A binder for this site on a DUF6950 domain-containing protein from Rhizobiaceae had to suit a chemically mixed surface. Arginines and an aspartate lay close to methionine and phenylalanine side chains, on a patch of strands and loops that also offered polar backbone groups. Burying such a surface generally means paying for the water displaced from each polar atom. All structures and binding outcomes described here were computed, not measured.

Target sequence: MAELVTAVDRLDEFLSWYGSLPWSPGSKVDCCLTLAEWAIWLSHADPAAHLRGTYDSDDGFRAIIAAYQGVVPLVASCLPSAAAPTASPRRGDIGVIGARVNPLHQFGAIHDGRGWIVRQKQGFGRMSARTLAAWTITAK

Starting sequence of the 63-residue helical minibinder: MLTEEDFEEVKEDLKELIKIYGPEGLNDAEFQIKMLLPDASDEDVMRLLIFAYEYYRREVLGQ

Structure prediction before any mutation:
């Protein structure tokens, strides 16, 4: 068992690689671009291509969130056709977690099989906030 | 300063973090507090961290 390479290795490899990158909002590394980078890792076209370079700060990201009226609509508008909503998130699924009404306290997250993790300035951090939406992305 | 309602909401989230991850959840408690309450003072962050540790001791360790 410990010697076997499994399907979950794809997520472990991604988390190791992506978690080592420097924080770069609007470029490659922030809590919501994490979801786009995971989709790219699963061989999809960049679902956030139109957003990269349009902001480079937390204030810029907040303006994007306001324009989409929340993080859930923002993420939903970017999802590849292979992303299917789920009420029972599993390892490798993506989601939006956080406050129900204040979109500035909502975060993109990946499910690690036990709970949600969110890209922080150094690596990933565990969070257990409300699941507002979740999707399974089918690998290509 | 946090309202009592803000405090209680975050406390419930912290309990769940510890239920899911056990003692490893304490390592991420500060991150979770600061993400959910970006305007919280250092004193309020510390009070919530103390709550999380006491919850762990009381409910997980049985102390």
């Amino acid at each position: 068992m410990a010697e076997l390479v499994t399907a979950v290795d794809r997520l472990d490899e991604f988390l190791s690689w992506y978690g080592s990158l420097p924080w770069s909002p609007g470029s490659k590394v922030d809590c919501c671009l994490t979801l786009a980078e995971w989709a790219i890792w699963l061989s999809h076209a960049d679902p956030a291509a139109h957003l990269r370079g349009t902001y480079d700060s937390d204030d810029g990201f907040r303006a994007i969130i306001a324009a989409y009226q929340g993080v859930v609509p923002l993420v939903a508008s970017c999802l590849p056709s292979a992303a299917a909503p789920t009420a029972s998130p599993r390892r490798g699924d993506i989601g939006v977690i956080g406050a129900r009404v204040n979109p500035l306290h909502q975060f993109g997250a990946i499910h690690d099989g036990r709970g949600w993790i969110v890209r922080q300035k150094q690596g990933f951090g565990r969070m257990s906030a409300r699941t507002l939406a979740a999707w399974t992305i089918t690998a290509k | 300063m946090l309202t009592e309602e803000d405090f209680e909401e975050v406390k419930e989230d912290l309990k769940e973090l510890i239920k899911i991850y056990g003692p490893e959840g304490l390592n991420d408690a500060e991150f979770q507090i600061k993400m959910l309450l970006p305007d919280a003072s250092d004193e309020d962050v510390m009070r919530l961290l103390i709550f999380a540790y006491e919850y762990y001791r009381r409910e997980v360790l049985g102390q």

Each trial mutated the parent sequence, meaning the best design up to that point, and was compared with it. Mutated residues always belonged to the binder.

The first trial changed Asp28 to Ser in helix 2, where the aspartate lay against target Arg126 and formed a salt bridge with it. Predicted affinity was about level, and the parent sequence was kept. Ser28 still touched Arg126, and binder Glu24 now rested against that arginine too, which may have offset the lost charge pair.

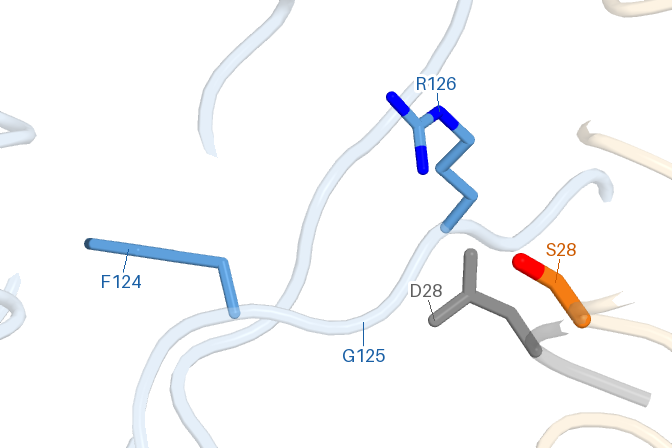
Asp28 to Ser beside target Phe124, Gly125 and Arg126, with the old side chain gray, the new one orange and target residues blue. In every panel, a dashed line is a polar contact in that particular model; the text goes by what most predictions agree on, which may be fewer bonds.

Glu24 to His altered the other helix 2 residue that was salt-bridged to target Arg126. The variant was predicted to bind about equally well and was not adopted. His24 only grazed the arginine, so either acid seemed dispensable while the other remained.

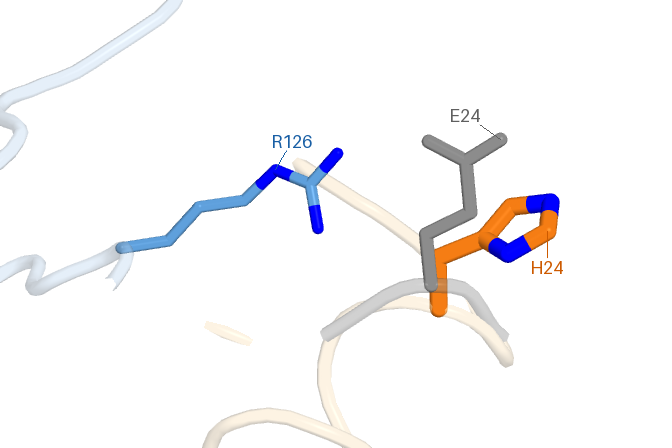
Glu24 to His beside target Arg126.

Glu16 to Asp shortened a helix 1 side chain that leaned on target Ser128. The resulting binder was expected to grip about as firmly as the parent sequence, which stayed in place. Asp16 scarcely reached the serine, suggesting that this contact contributed little.

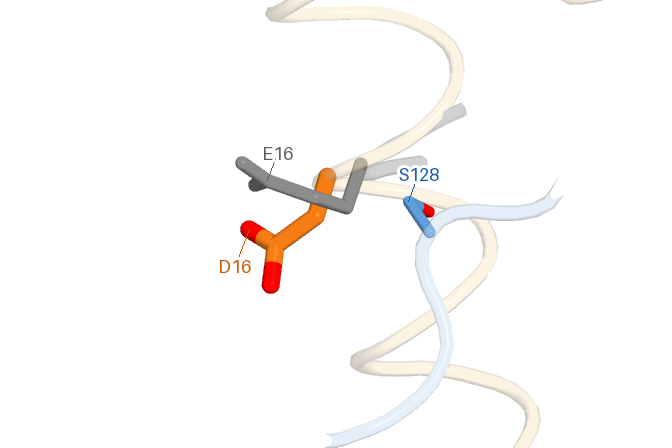
Glu16 to Asp beside target Ser128.

The next trial combined Asp13 to Ile, Asp28 to Gln and Met35 to Leu. Asp13, in helix 1, had touched target Ala129, Asp28 had paired with Arg126, and Met35, in helix 2, had covered Phe107 and Met127. Computed binding weakened, and the set was discarded. No reliable binding geometry emerged, so the loss could not be traced to a particular contact or mutation.

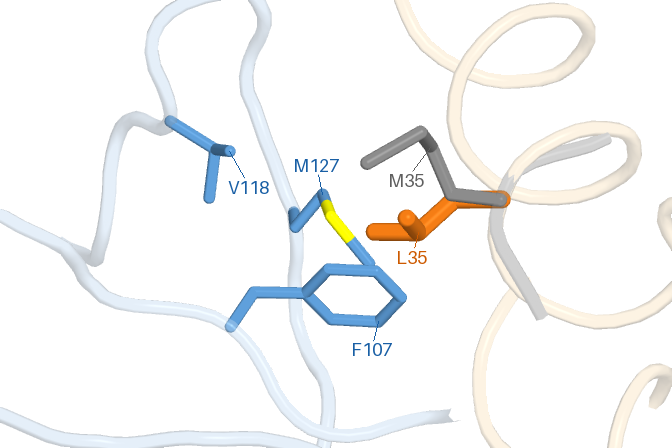
Met35 to Leu, overlaid on the earlier design's pose, near target Phe107, Val118 and Met127.

Glu9 to Met, Asp28 to Asn and Pro38 to Lys were then tested together. The two acids had formed salt bridges with target Arg130 and Arg126, respectively, while the loop proline sat against His105. The combination was a predicted downgrade and was dropped. Its placement on the target was uncertain. Removing two acids and adding a lysine may have been unfavorable near so many arginines.

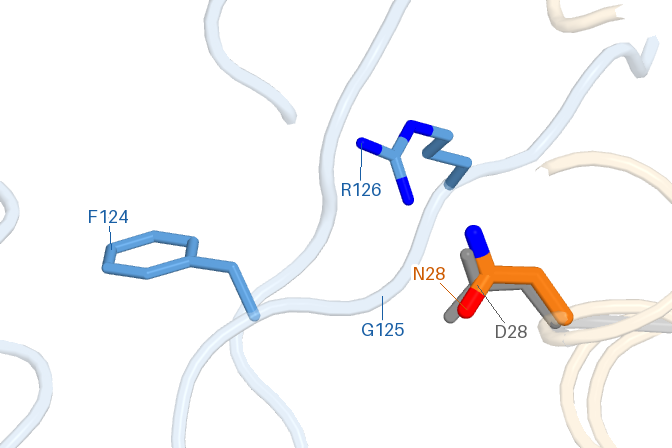
Asp28 to Asn, overlaid on the earlier design's pose, near target Phe124, Gly125 and Arg126.

Glu9 to Arg reversed the charge of the helix 1 residue paired with target Arg130. Predicted affinity was essentially unchanged, as was the choice of parent sequence. Arg9 found no lasting partner, while binder Tyr21 gained contact with target Asp112. The original salt bridge was probably of little value, as is common for pairs exposed to water.

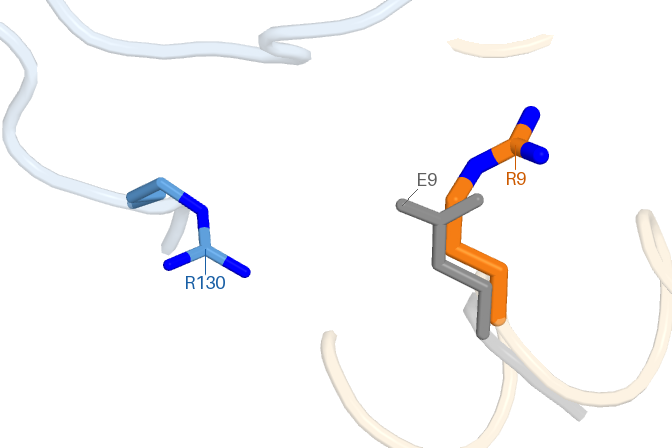
Glu9 to Arg beside target Arg130.

Phe31 to Met replaced a helix 2 ring that lay across target Gln120, Gly125 and Met127. This variant was predicted to bind better and became the parent sequence. Met31 retained only the Gln120 and Gly125 contacts, but binder Tyr21 gained contact with target Asp112 and a hydrogen bond to the Trp116 backbone, and binder Glu24 settled against Arg126. The slimmer, flexible side chain may have let its neighbors seat more closely.

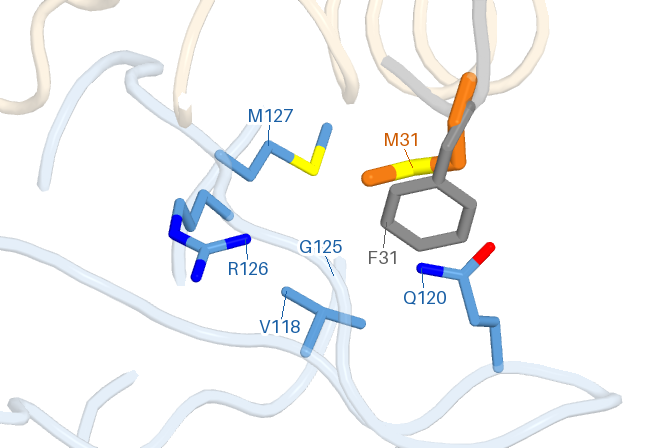
Phe31 to Met near target Val118, Gln120, Gly125, Arg126 and Met127.

Gln32 to Asn shortened the adjacent residue, which touched target Met127 and Ser128 and hydrogen-bonded to the Ser128 backbone. The mutation yielded a binder predicted to grip far more firmly, and it was carried forward. Asn32 stayed against Met127 and bonded to the backbones of both Arg126 and Ser128. The shorter amide probably matched the spacing of these backbone groups. That apparently outweighed the loss of contacts from binder Glu16, Glu24 and Leu36 to target Ser128, Arg114 and His105, respectively.

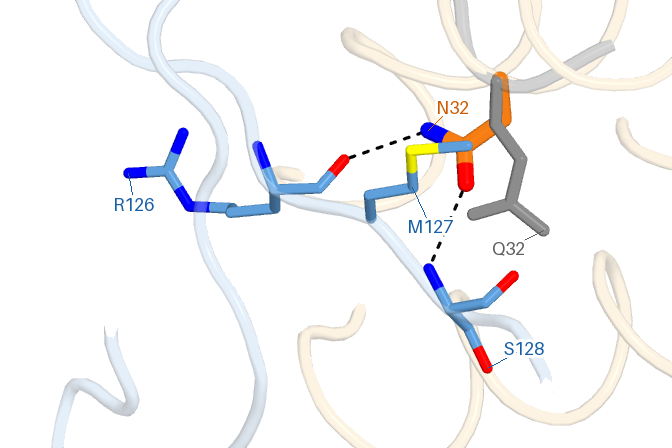
Gln32 to Asn beside target Arg126, Met127 and Ser128.

Glu9 to Arg and Glu16 to Asp were revisited alongside Glu24 to Leu. In this parent sequence, Glu9 and Glu16 merely brushed target Arg100 and Ser128, respectively, and Glu24 rested on Arg126. Computed binding fell sharply, and the variant was set aside. It could not be placed with confidence. Although each position had tolerated an earlier single change, the leucine or the combined loss of negative charge may have been costly.

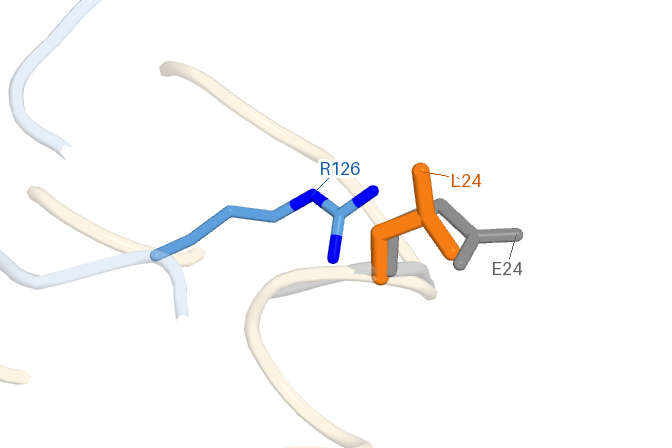
Glu24 to Leu, overlaid on the earlier design's pose, near target Arg126.

Another trial joined Met1 to Gly, Asp13 to Asn and Met46 to Gln. Asp13 now lay against target Ser128, whereas neither the terminal Met1 nor Met46 in helix 3 had a persistent target contact. The set was a predicted upgrade, and all three mutations entered the parent sequence. Asn13 kept the contact and added a backbone hydrogen bond with Ser128, while Gly1 and Gln46 remained off the interface. The new bond was a plausible contributor, but no variant isolated it.

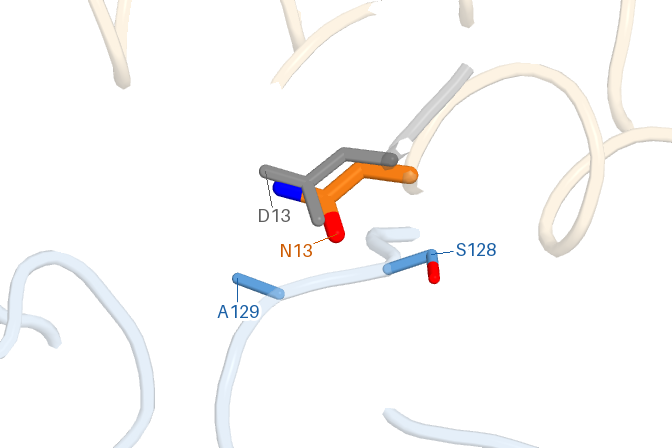
Asp13 to Asn beside target Ser128 and Ala129.

Pro38 to Asp altered the loop residue resting on target His105. Predicted affinity stayed about the same, so the proline was retained. Asp38 hydrogen-bonded to the histidine. Binder Tyr21, Glu24 and Met31 gained interactions with target Trp116, Arg114 and Met127, respectively, while Asn13 lost its bond with Ser128. The added contacts brought no evident net benefit.

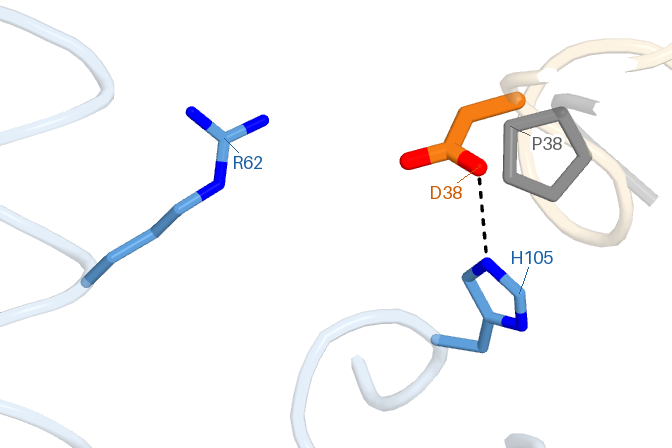
Pro38 to Asp near target Arg62 and His105.

Asn32 to Phe put an aromatic ring in place of the amide that touched target Met127 and bonded to the Arg126 and Ser128 backbones. The variant was predicted to bind far worse and was rejected. No dependable model of the complex was obtained. A phenyl ring could not replace those hydrogen bonds and was probably too bulky for the space.

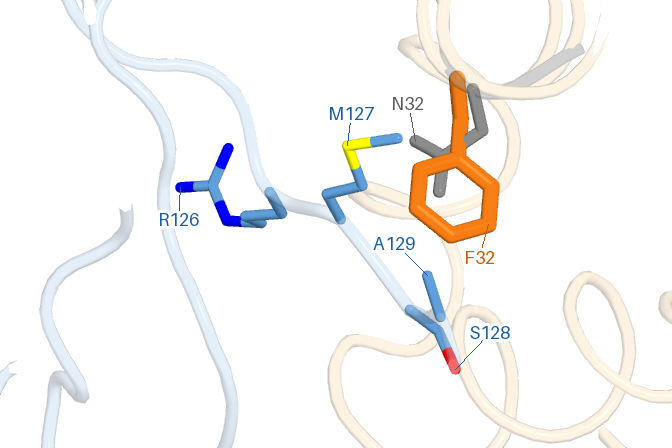
Asn32 to Phe, overlaid on the earlier design's pose, near target Arg126, Met127, Ser128 and Ala129.

Leu17 to Ala, Ile20 to Gln and Glu24 to Gln were introduced together. In helix 1, Leu17 had spanned target Arg126, Met127 and Ser128, and Ile20 had lain along Arg114, with a backbone hydrogen bond to it. Glu24 had been salt-bridged to Arg126. The resulting binder was expected to hold far less firmly and was not pursued. Its binding mode was unresolved. Loss of nonpolar surface from helix 1 was a likely factor, although the individual effects could not be separated.

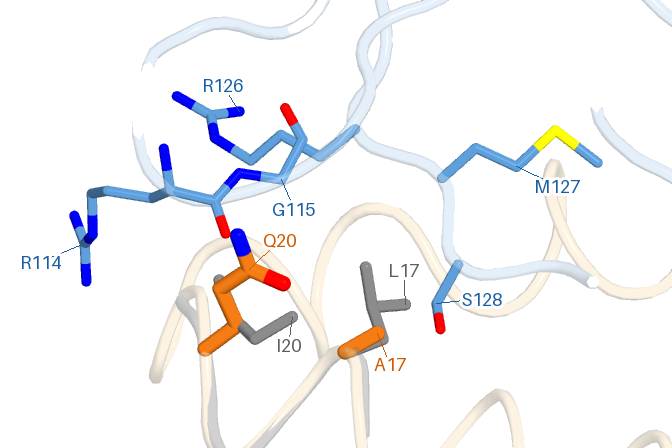
Leu17 to Ala and Ile20 to Gln, overlaid on the earlier design's pose, near target Arg114, Gly115, Arg126, Met127 and Ser128.

Ile20 to Glu, on its own, placed an acid where the isoleucine met target Arg114. Computed binding strength dropped steeply, and the isoleucine was kept. Glu20 preserved the Arg114 contacts and even added a salt bridge, but binder Tyr21 no longer lay against target Asp112 and Gly115. The isoleucine may have helped seat the tyrosine, a role that a charge pair did not fill.

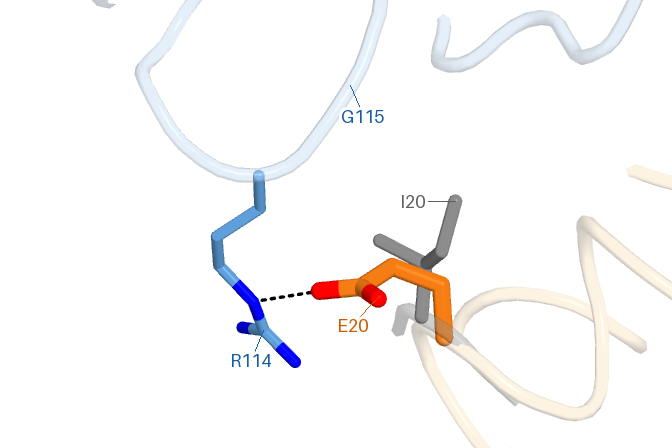
Ile20 to Glu beside target Arg114 and Gly115.

Glu16 to Asp was tested again by itself, now in a parent sequence whose glutamate only skimmed target Ser128. The mutation was neutral for predicted binding and was not retained. Asp16 made equally slight contact, consistent with a peripheral position.

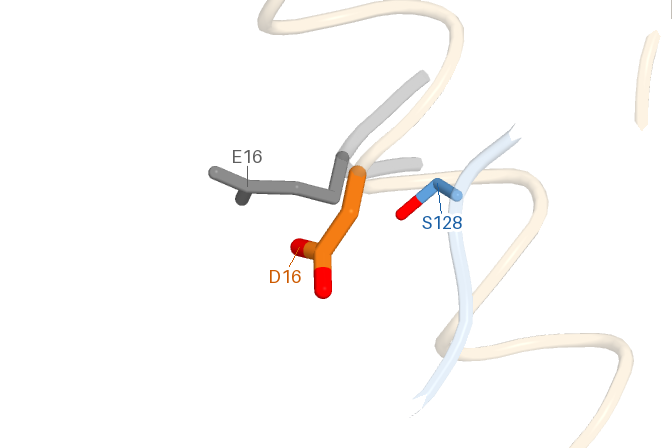
Glu16 to Asp next to target Ser128.

A further trial combined Ile20 to Val, Tyr21 to Ile and Met35 to Glu. Ile20 had touched target Arg114, and Met35 had covered Phe107 and Met127. Tyr21, in helix 1, had nestled among Asp112, Arg114, Gly115 and Arg126, hydrogen-bonding to Asp112 and the Gly115 backbone. Predicted affinity suffered a large loss, and the parent sequence stood. The variant had no well-defined placement. Removing the tyrosine's network and setting a charge on a nonpolar patch were both plausible causes.

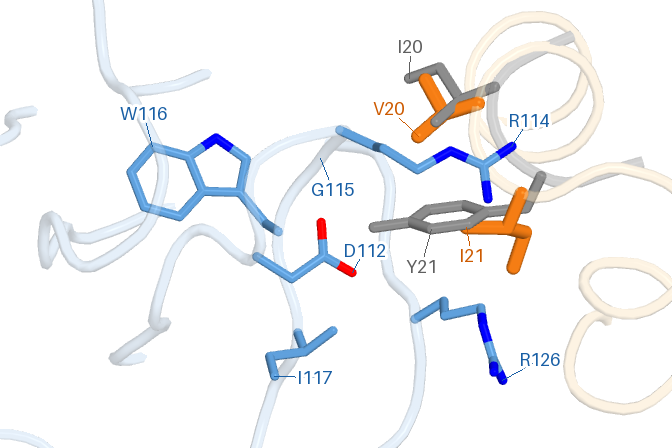
Tyr21 to Ile and Ile20 to Val, overlaid on the earlier design's pose, near target Asp112, Arg114, Gly115, Trp116, Ile117 and Arg126.

Met35 to Phe enlarged the side chain covering target Phe107 and Met127. The variant was predicted to bind about equally well and was not taken up. Phe35 kept both contacts, while binder Met31 gained target Met127 and binder Leu17 lost Ser128. The patch appeared to accept either nonpolar shape.

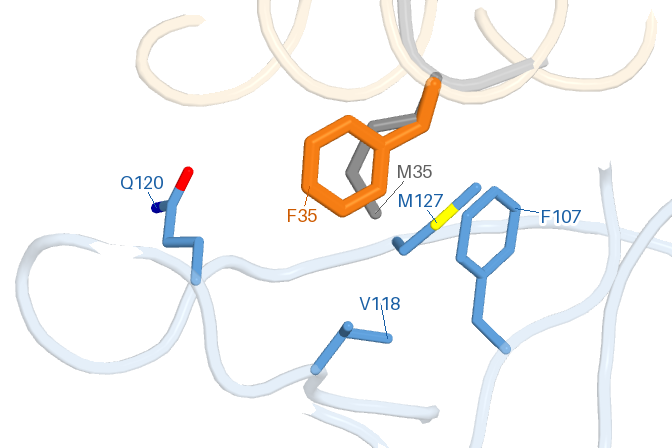
Met35 to Phe near target Phe107, Val118, Gln120 and Met127.

The best design overall carried Met1 to Gly, Asp13 to Asn, Phe31 to Met, Gln32 to Asn and Met46 to Gln. It was predicted to bind far better than the starting design, with a confidently modelled interface.

Final sequence: GLTEEDFEEVKENLKELIKIYGPEGLNDAEMNIKMLLPDASDEDVQRLLIFAYEYYRREVLGQ

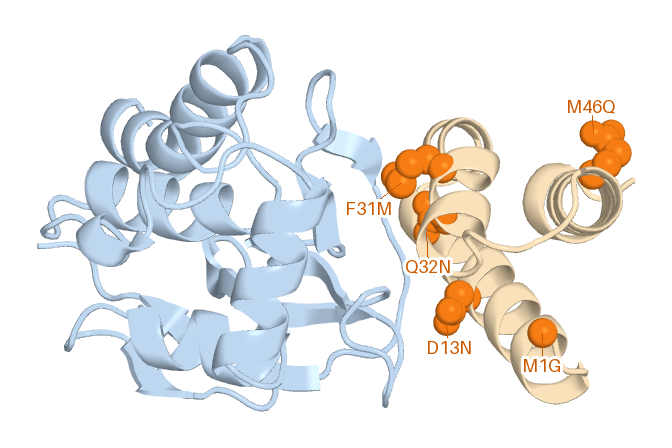
The whole final complex, with the target pale blue, the binder pale orange and side chains that differ from the start as orange spheres.

The predictions favored a binder built around the target segment from Arg126 to Ser128. Binder position 32 was best served by a short amide bonding to that backbone, and position 31 by methionine over phenylalanine. Position 20 preferred isoleucine to glutamate against target Arg114, and position 35 accepted methionine or phenylalanine over Phe107 and Met127. Leu17, Tyr21 and Asn13 also carried the modelled interface, though they were varied only in combinations. Binder positions 9, 16, 24, 28 and 38 tolerated the single changes tried, with Glu24 and Asp28 sharing target Arg126. The predictions argued against an aromatic ring at 32, an acid at 20 even when it formed a salt bridge, and, more tentatively, removing several acids or nonpolar contacts at once.